An arginine juts from a helix beside a run of glutamates on the target, a bacterial DUF86 domain-containing protein. The binder facing it is an antibody Fv.

Target sequence: MTRAVPLLLGELLEATDLIAQYTAELNFDDFAANIEKQDAVVRRLAVIGEAVKGLPEPFRAQYPEVPWRSIAGARDILVHEYFRVDLELAWEMVQTELPELARQVRRIMTAEGLASGGAL

Starting binder: VH: EVQLQESGPSLVKPSQTLSLTCSVTGDSLNSRDASWIRKFPGNKLEYMGYINLFGIPIYHPSLKSRISITRDTSKNQYYLQLNSVTTEDTATYYCARNQTAYWGQGTSVTVSS VL: DIVLTQSPATLSVTPGDSVSLSCRASQSVSFYLHWYQQKSHESPRLLIKYAKSLASGIPSRFSGSGSGTDFTLSINSVETEDFGMYFCQQSYEDPDTFGGGTKLEIK

Structure prediction before any mutation:
């Protein structure tokens, strides 16, 4: 019951996979010049934030090594700041934190006996 | 442009703590993460762990009991401590930024036998 | 841990030849496979990320292909500066792991 932990974890993986694909051939200057890619990344960050917020607090507490609160809050910083500053934070998230989030979610799915992206 | 430089002792005795510093200079991508990777004799690479942009370290499970990764973002420096070293810890140690997109030059560390 | 097996261990070629280097994963890593070059006395340099995407500043003679368990790095018309070691890395599952490398050397 509750809900929807496997679905939320799946949404996290899908969003991180999409962001990796959207930006795979870009450097920062390419990203900064491409509003379509920026919008796509920001939209997927919002999906990630909502999925994290949907995870039960006891579940998140089992995995304190994941920065759940920081990941969920990153979208809010991006929405409320001048775009140039937000672009650099968004790029850091794309290049470092989101790939790590994906690895942690896959590890969690294995530990919980749930299907991962490759083992669905 | 962005440059990473590892520094620390080149020789450490068994059972001591290996302490290394990664200094970042030049234009950067404003990345605050740093990874530590080591290359053993024989060209085997091992990802040791990293500190994320929020300051949270994530370690390779086999090293978790004796590794510490920390940072001082005001100095743009990142630190590796590896406790209780043995000769099997002899390696070239690299720091890297933006995950493993930008690597330092590496520093050779021998644990004396 | 996911084991990455690179083959061949050594590849001897003449400048101008085109080559392919193989990386096989012990289980699927989807597209989370990256390629690095390390020349003698230098640090590794990222060539290809996410199986196929050329990293910034890398010549177009390098390309990557594959997904899942089987990956290939191709070098079209090898140049003298291309000799050295090539490593694959997976970032699909912790811990990140590297292949044992392929040495590209002059014939």
């Amino acid at each position: 019951m509750t809900r929807a932990v496997p679905l939320l974890l799946g949404e996290l993986l899908e969003a991180t996979d999409l962001i990796a694909q959207y930006t795979a051939e870009l450097n920062f200057d390419d990203f900064a010049a491409n509003i379509e890619k920026q919008d796509a990344v920001v939209r997927r960050l919002a999906v990630i934030g909502e999925a994290v917020k949907g995870l039960p607090e006891p579940f998140r507490a089992q995995y304190p090594e994941v920065p759940w609160r920081s990941i969920a809050g990153a979208r809010d910083i991006l929405v409320h700041e001048y775009f140039r500053v937000d672009l650099e934070l968004a790029w850091e998230m794309v290049q470092t934190e989101l790939p790590e989030l994906a690895r942690q979610v896959r590890r969690i799915m294995t530990a919980e006996g749930l299907a991962s992206g490759g083992a669905l | 442009e962005v440059q990473l430089q590892e520094s620390g002792p080149s020789l450490v005795k068994p059972s001591q703590t290996l302490s290394l510093t990664c200094s970042v200079t030049g234009d950067s991508l404003n990345s605050r993460d740093a990874s530590w990777i080591r290359k053993f004799p024989g060209n085997k690479l091992e990802y040791m762990g990293y500190i994320n942009l929020f300051g949270i370290p994530i370690y390779h499970p086999s090293l978790k009991s004796r590794i510490s990764i920390t940072r001082d973002t005001s100095k743009n420096q990142y630190y590796l401590q590896l406790n209780s070293v043995t000769t099997e810890d002899t390696a070239t140690y690299y720091c890297a930024r933006n995950q493993t997109a930008y690597w330092g030059q590496g520093t050779s560390v021998t644990v004396s036998s | 841990d996911i084991v990455l097996t690179q083959s061949p261990a050594t590849l001897s070629v003449t400048p101008g030849d085109s080559v392919s280097l193989s990386c096989r994963a012990s289980q699927s890593v989807s597209f989370y496979l990256h390629w690095y070059q390390q020349k003698s006395h230098e640090s590794p340099r990222l060539l290809i990320k996410y199986a196929k995407s050329l990293a910034s500043g890398i010549p177009s003679r390098f390309s990557g292909s594959g997904s899942g368990t089987d990956f290939t790095l191709s070098i079209n018309s090898v140049e003298t500066e291309d000799f050295g070691m090539y490593f694959c890395q997976q970032s699909y599952e912790d811990p990140d792991t590297f292949g044992g490398g392929t040495k590209l050397e002059i014939k």

That arginine is R103. Binder residues are marked VH or VL, unmarked residues belong to the target, and numbering is sequential along each chain. All structures and binding changes come from a model's assessment of each variant's interface, and none is measured.

## VL 31 and 53

Problem: VL F31 rests on D17, A20 and Q21, and VL S53 on A24 and E25. What do VL F31W and VL S53R do?

Solution: They are predicted to weaken binding sharply, and the start remains the running best. No reliable complex emerges. Both side chains grow, so crowding is possible.

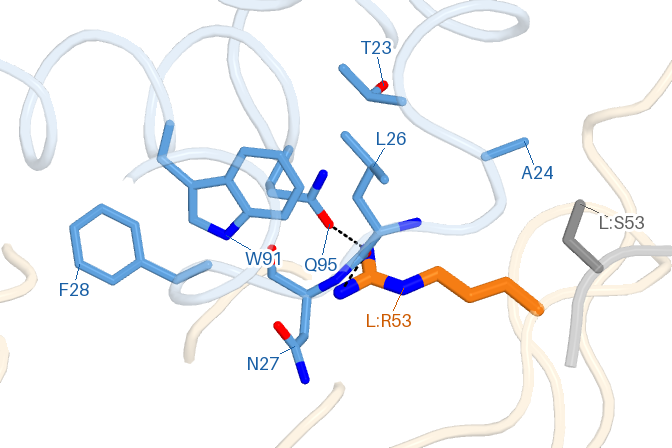
VL S53R near A24, N27 and Q95, with the old side chain gray, the new one orange and target residues blue. Here and below, any dashes link polar atoms that lie close in one sampled model; a bond that most other predictions lack is treated as absent in the text.

## CDR-H1 and CDR-L3

Problem: VH L29 grazes F28, W91 and E92, while VH S31 lies against E92. The backbone of VL S91 hydrogen-bonds to R103, and VL Y92 bonds to R106 and G118. How do VH L29D, VH S31V, VL S91D and VL Y92L fare?

Solution: Predicted binding weakens greatly. The model cannot place the binder with confidence, leaving the cause open.

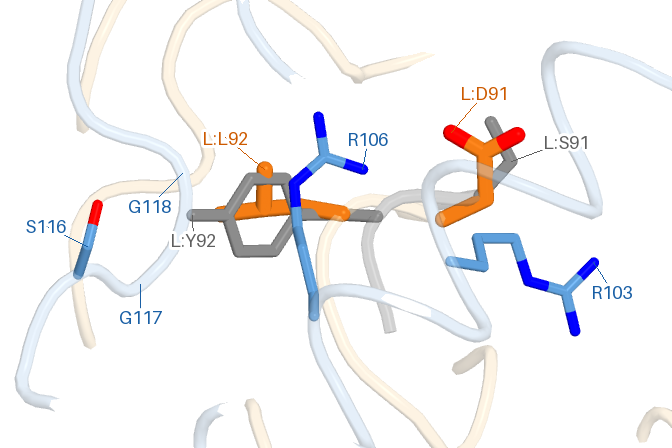
VL Y92L and VL S91D beside R103, R106 and G118.

## VH 53 and VL 50

Problem: VH L53 nestles against E92, M93 and E97, and VL Y50 covers A20 and A24. What follows from VH L53F with VL Y50P?

Solution: The pair is predicted to weaken binding severely, with no dependable pose. Phenylalanine may be too bulky, or proline may distort CDR-L2.

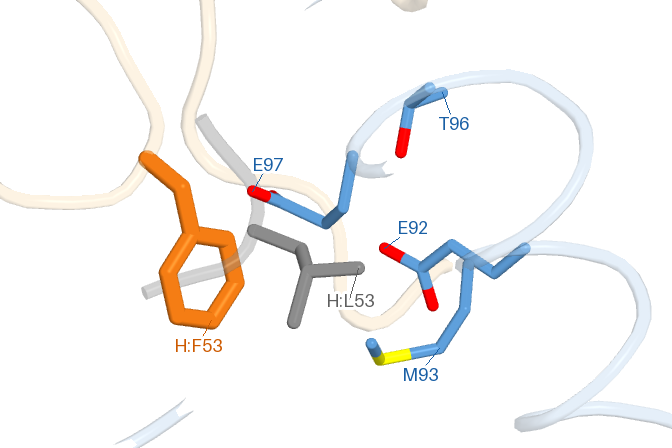
VH L53F among E92, M93, T96 and E97.

## Valines in CDR-L3

Problem: VL Y92 leans on R106. VL D94 sits near E100, forms a salt bridge with R103 and hydrogen-bonds to Q104. What about VL Y92V and VL D94V?

Solution: Binding is predicted to weaken drastically, and the docking becomes uncertain. Valine offers neither a ring nor a charge, which may matter beside these arginines.

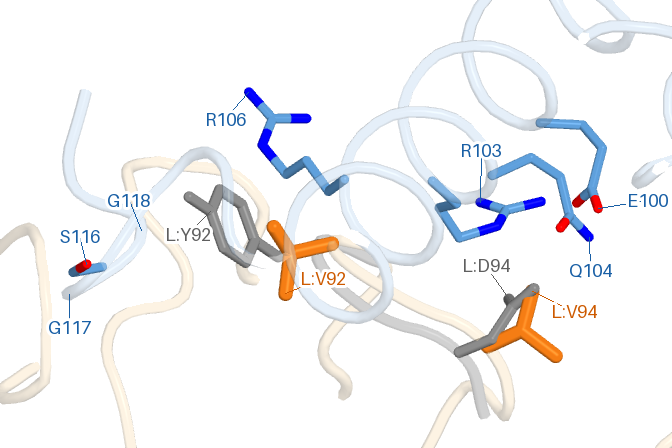
VL Y92V and VL D94V near E100, R103 and R106.

## Across four loops

Problem: VH N30 brushes E92, VL Y50 covers A20 and A24, VL S56 hydrogen-bonds to N27, and VL S91 bonds to R103. What comes of VH N30P, VL Y50E, VL S56T and VL S91N?

Solution: Predicted binding is essentially unchanged, so the start stays. VL E50 keeps A20, VL N91 lies against R103, and the N27 bond disappears. New contacts from VL E93 to R106 and R107 may offset the losses.

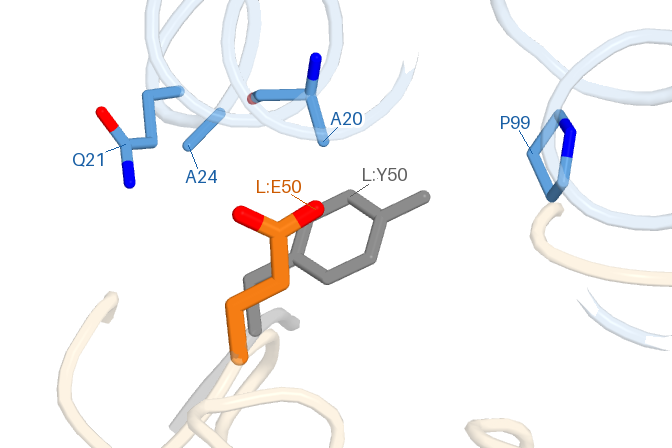
VL Y50E facing A20, Q21 and A24.

## VH 32 and 52

Problem: VH R32 bonds to E92 through its backbone, and VH N52 hydrogen-bonds to E97. What happens with VH R32K and VH N52S?

Solution: This design is predicted to strengthen binding and becomes the running best. VH K32 keeps the backbone bond and positive charge, while VH S52 only skims E97. VL E93 gains R106, R107 and T110, suggesting a shifted fit, but the local contacts do not explain the gain.

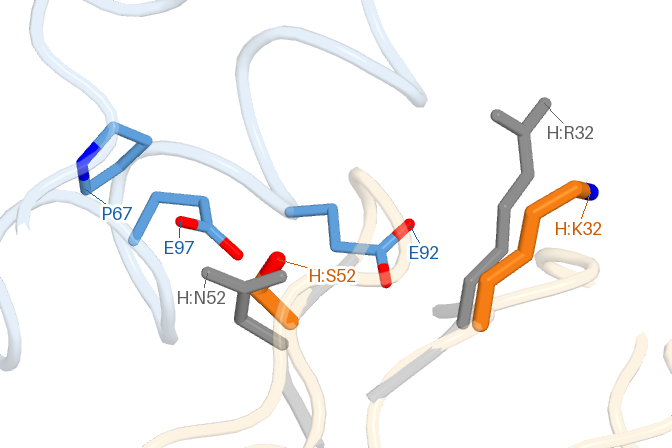
VH R32K and VH N52S near E92 and E97.

## CDR-H2 and two VL loops

Problem: VH I58 touches E100, VL K52 grazes E25, VL Y92 holds R106, and VL D94 pairs with R103. What do VH I58L, VL K52S, VL Y92V and VL D94N bring?

Solution: They are predicted to weaken binding greatly, and no trustworthy pose results. The same two CDR-L3 positions changed in the valine design, making them suspects again.

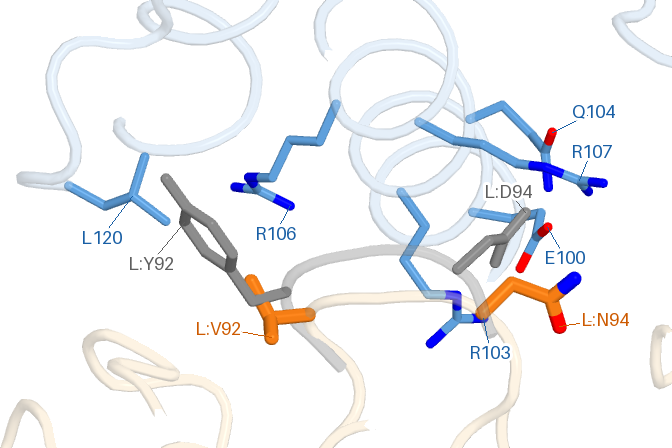
VL Y92V and VL D94N beside R103, R106 and R107.

## VH 56 and VL 93

Problem: VH I56 rests on P67. VL E93 touches R106, forms a salt bridge with R107 and bonds to T110. How do VH I56F and VL E93A compare?

Solution: The model predicts weaker binding. VH F56 still meets P67, but VL A93 merely brushes R103, and VH K32 loses its E92 bond. The lost polar contacts may contribute, as may the added bulk.

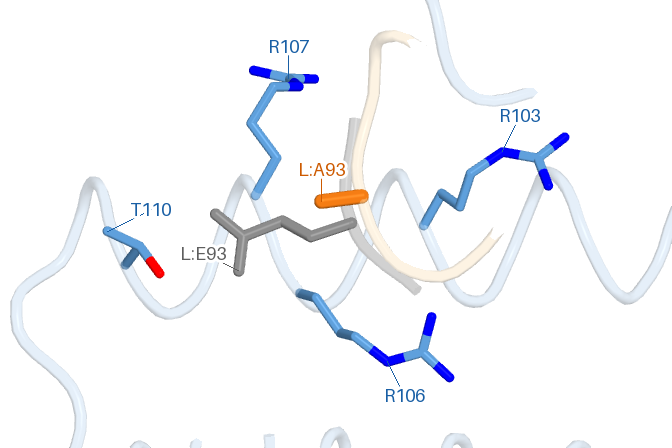
VL E93A near R106, R107 and T110.

## VH 33 and VL 53

Problem: VH D33 touches T96 and bonds through its backbone to E92, close to that residue's negative charge. VL S53 touches A24 and hydrogen-bonds to E25. What is the effect of VH D33S and VL S53A?

Solution: Binding is predicted to strengthen, and both replacements enter the running best. VH S33 keeps the backbone bond and adds a side-chain bond to E92, while VL A53 fits against A24 and E25. Relief of charge repulsion is a likely reason, though untested alone. VL E93 leaves R106 and R107, so those contacts seem dispensable.

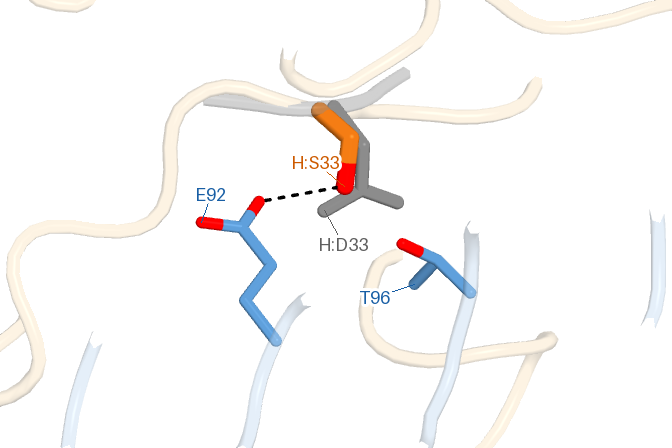
VH D33S beside E92 and T96.

## Two positions on each chain

Problem: VH N30 skims E88 and E92, and VH L53 contacts L89, E92, M93 and E97. VL A53 meets A24 and E25, and VL D94 pairs with R103. What about VH N30S, VH L53T, VL A53R and VL D94Y?

Solution: Predicted binding weakens steeply. VH T53 gains hydrogen bonds to E92 and E97 but gives up L89 and M93. VL R53 forms a salt bridge with E25, while VL Y94 cannot keep the one with R103. Backbone bonds to E92 also vanish. The new polar contacts apparently fail to cover these losses.

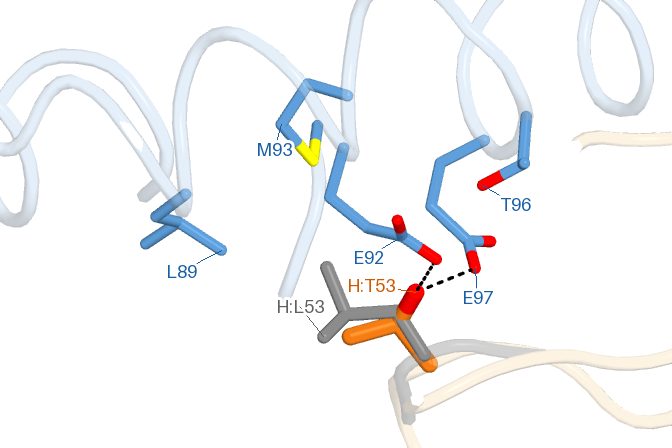
VH L53T among L89, E92, M93 and E97.

## VH 54 and VL 92

Problem: VH F54 spans P67, S70, M93 and E97, and VL Y92 lies along R106. What do VH F54H and VL Y92A change?

Solution: They are predicted to weaken binding substantially. VH H54 retains only P67, and VL A92 only the backbone bond to R106. The loss of two broad ring surfaces probably loosens the fit.

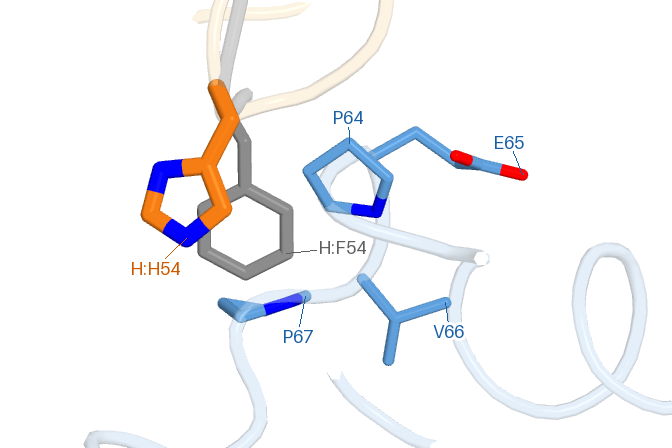
VH F54H near E65 and P67, with the old binder laid onto the new pose.

## Along VL

Problem: VL Y32 hydrogen-bonds to D17, VL S56 grazes N27, VL S91 bonds to R103, and VL E93 brushes it. How do VL Y32F, VL S56M, VL S91E and VL E93A fare?

Solution: Binding is predicted to weaken by a wide margin. VL M56 meets N27 and VL E91 gains a salt bridge with R103. However, VL F32 lacks the hydroxyl that bonded to D17, and VL F31 slips off D17 too, which may outweigh those gains.

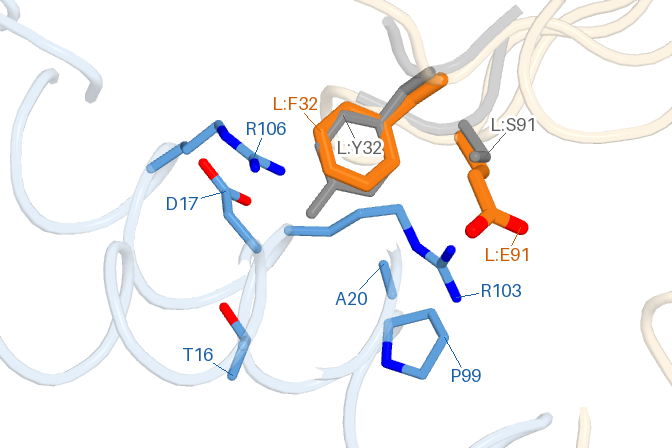
VL Y32F and VL S91E near D17 and R103.

## Exchanging hydroxyls

Problem: VH F54 touches P67, S70, M93 and E97, and VL Y50 covers A20 and A24. What follows from VH F54Y and VL Y50F?

Solution: The exchange is predicted to weaken binding. VL F50 keeps both alanines, whereas VH Y54 loses M93. As with histidine, a more polar ring may suit this largely nonpolar patch less well.

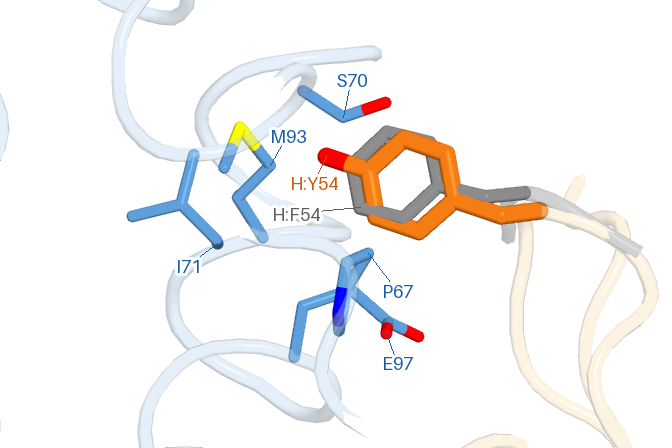
VH F54Y beside P67, S70, M93 and E97.

## CDR-H2 and VL 96

Problem: VH S52 skims E97, VH P57 has no lasting contact, VH I58 touches E100, and VL D96 forms a salt bridge with R103. What comes of VH S52N, VH P57T, VH I58T and VL D96L?

Solution: Together they are predicted to strengthen binding, giving a new running best. The restored VH N52 hydrogen-bonds to both E97 and E100, while VH T58 only grazes E100. VL L96 lies against R103, which gains a bond from VH Y50. Asparagine was also present in the weaker start, so any benefit probably depends on its neighbours.

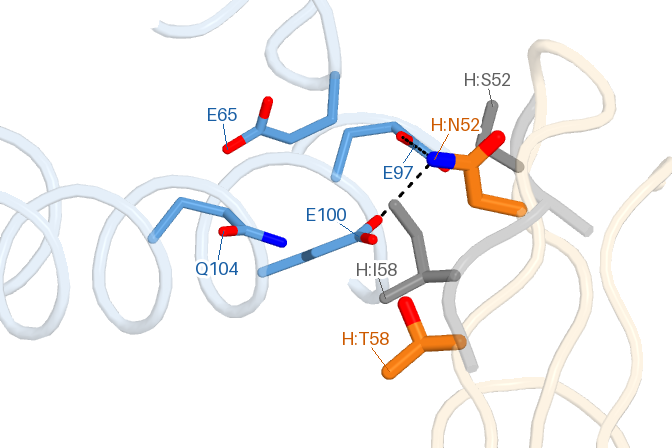
VH S52N and VH I58T near E97 and E100.

## A serine and three rings

Problem: VH S33 bonds to E92, and VH Y50 touches E100 and bonds to R103. VL F31 rests on D17, A20 and Q21, and VL Y50 on A20 and A24. What do VH S33I, VH Y50L, VL F31N and VL Y50E do?

Solution: Predicted binding weakens heavily. VH I33 and VH L50 still touch the target but lose their hydrogen bonds, and VL N31 disengages. VL E50 keeps only A20, as in the earlier neutral design, so the other replacements look likelier causes.

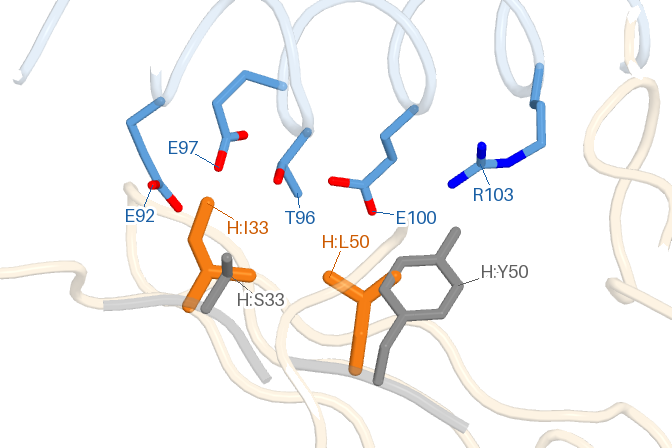
VH S33I and VH Y50L near E92, E100 and R103.

## Three VH positions and VL 92

Problem: VH L29 contacts F28 and E88, VH Y50 meets E100 and R103, VH L53 touches L89, E92, M93 and E97, and VL Y92 holds R106. What about VH L29A, VH Y50V, VH L53M and VL Y92P?

Solution: This design is predicted to weaken binding. VH A29 falls out of contact, VH V50 loses R103, and VL P92 trades R106 for L120. VH M53 keeps everything but L89. The losses are too scattered to blame one replacement.

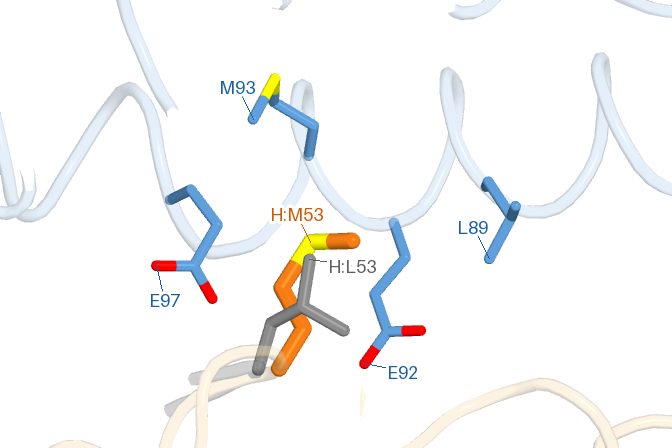
VH L53M among L89, E92, M93 and E97.

## Two loops on each chain

Problem: VH S28 grazes E88 and VH N98 grazes T96. VL F31 covers D17, A20 and Q21, and VL L96 touches R103. How do VH S28K, VH N98I, VL F31V and VL L96F compare?

Solution: Binding is predicted to weaken. VH I98 settles on T96 and VL F96 stays on R103, but VL V31 loses its hold on the target. Like asparagine, valine may be too short to reach that helix.

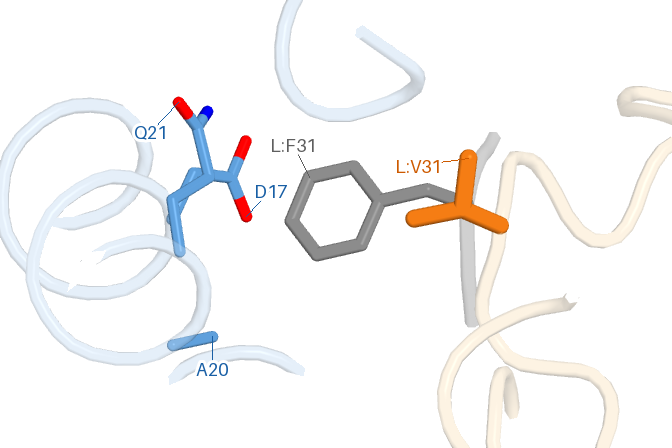
VL F31V facing D17, A20 and Q21.

## What the target asks of a binder

The overall best is the design that introduced VL D96L, predicted to bind far more strongly than the start, with a confidently modelled interface. It carries VH R32K, VH D33S, VH P57T, VH I58T, VL S53A and VL D96L.

Final binder: VH: EVQLQESGPSLVKPSQTLSLTCSVTGDSLNSKSASWIRKFPGNKLEYMGYINLFGITTYHPSLKSRISITRDTSKNQYYLQLNSVTTEDTATYYCARNQTAYWGQGTSVTVSS VL: DIVLTQSPATLSVTPGDSVSLSCRASQSVSFYLHWYQQKSHESPRLLIKYAKALASGIPSRFSGSGSGTDFTLSINSVETEDFGMYFCQQSYEDPLTFGGGTKLEIK

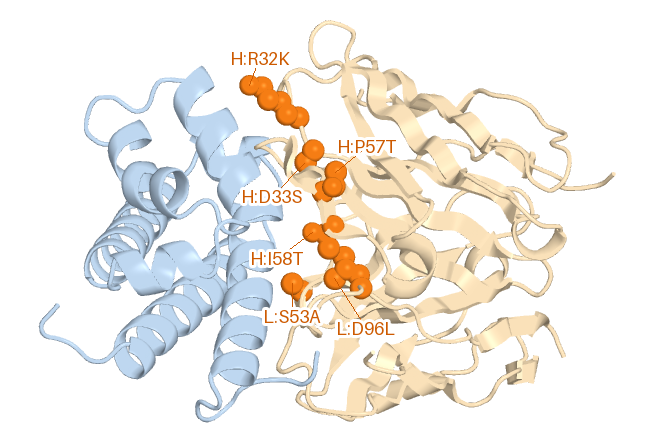
The final complex, with the target pale blue, the binder pale orange and side chains that differ from the start as orange spheres.

Because replacements always came in groups, each preference is an inference. The predictions favor neutral hydrogen-bond donors facing the glutamates: VH S33 at E92, and VH N52 at E97 and E100. Beside them, they favor nonpolar VH L53 on L89 and M93, and VH F54 on P67.

At R103 they favor VH Y50's hydroxyl, VL D94's charge and VL L96's nonpolar surface, with VL Y92 along R106. The helix bearing D17 and A20 suits VL F31's ring and VL Y32's hydroxyl, while a small VL A53 suffices at A24.

The predictions argue against an acid beside E92, a more polar ring at VH 54, and replacing VL F31, VL Y92 or VL D94. They also caution against adding salt bridges at the expense of existing packing and hydrogen bonds.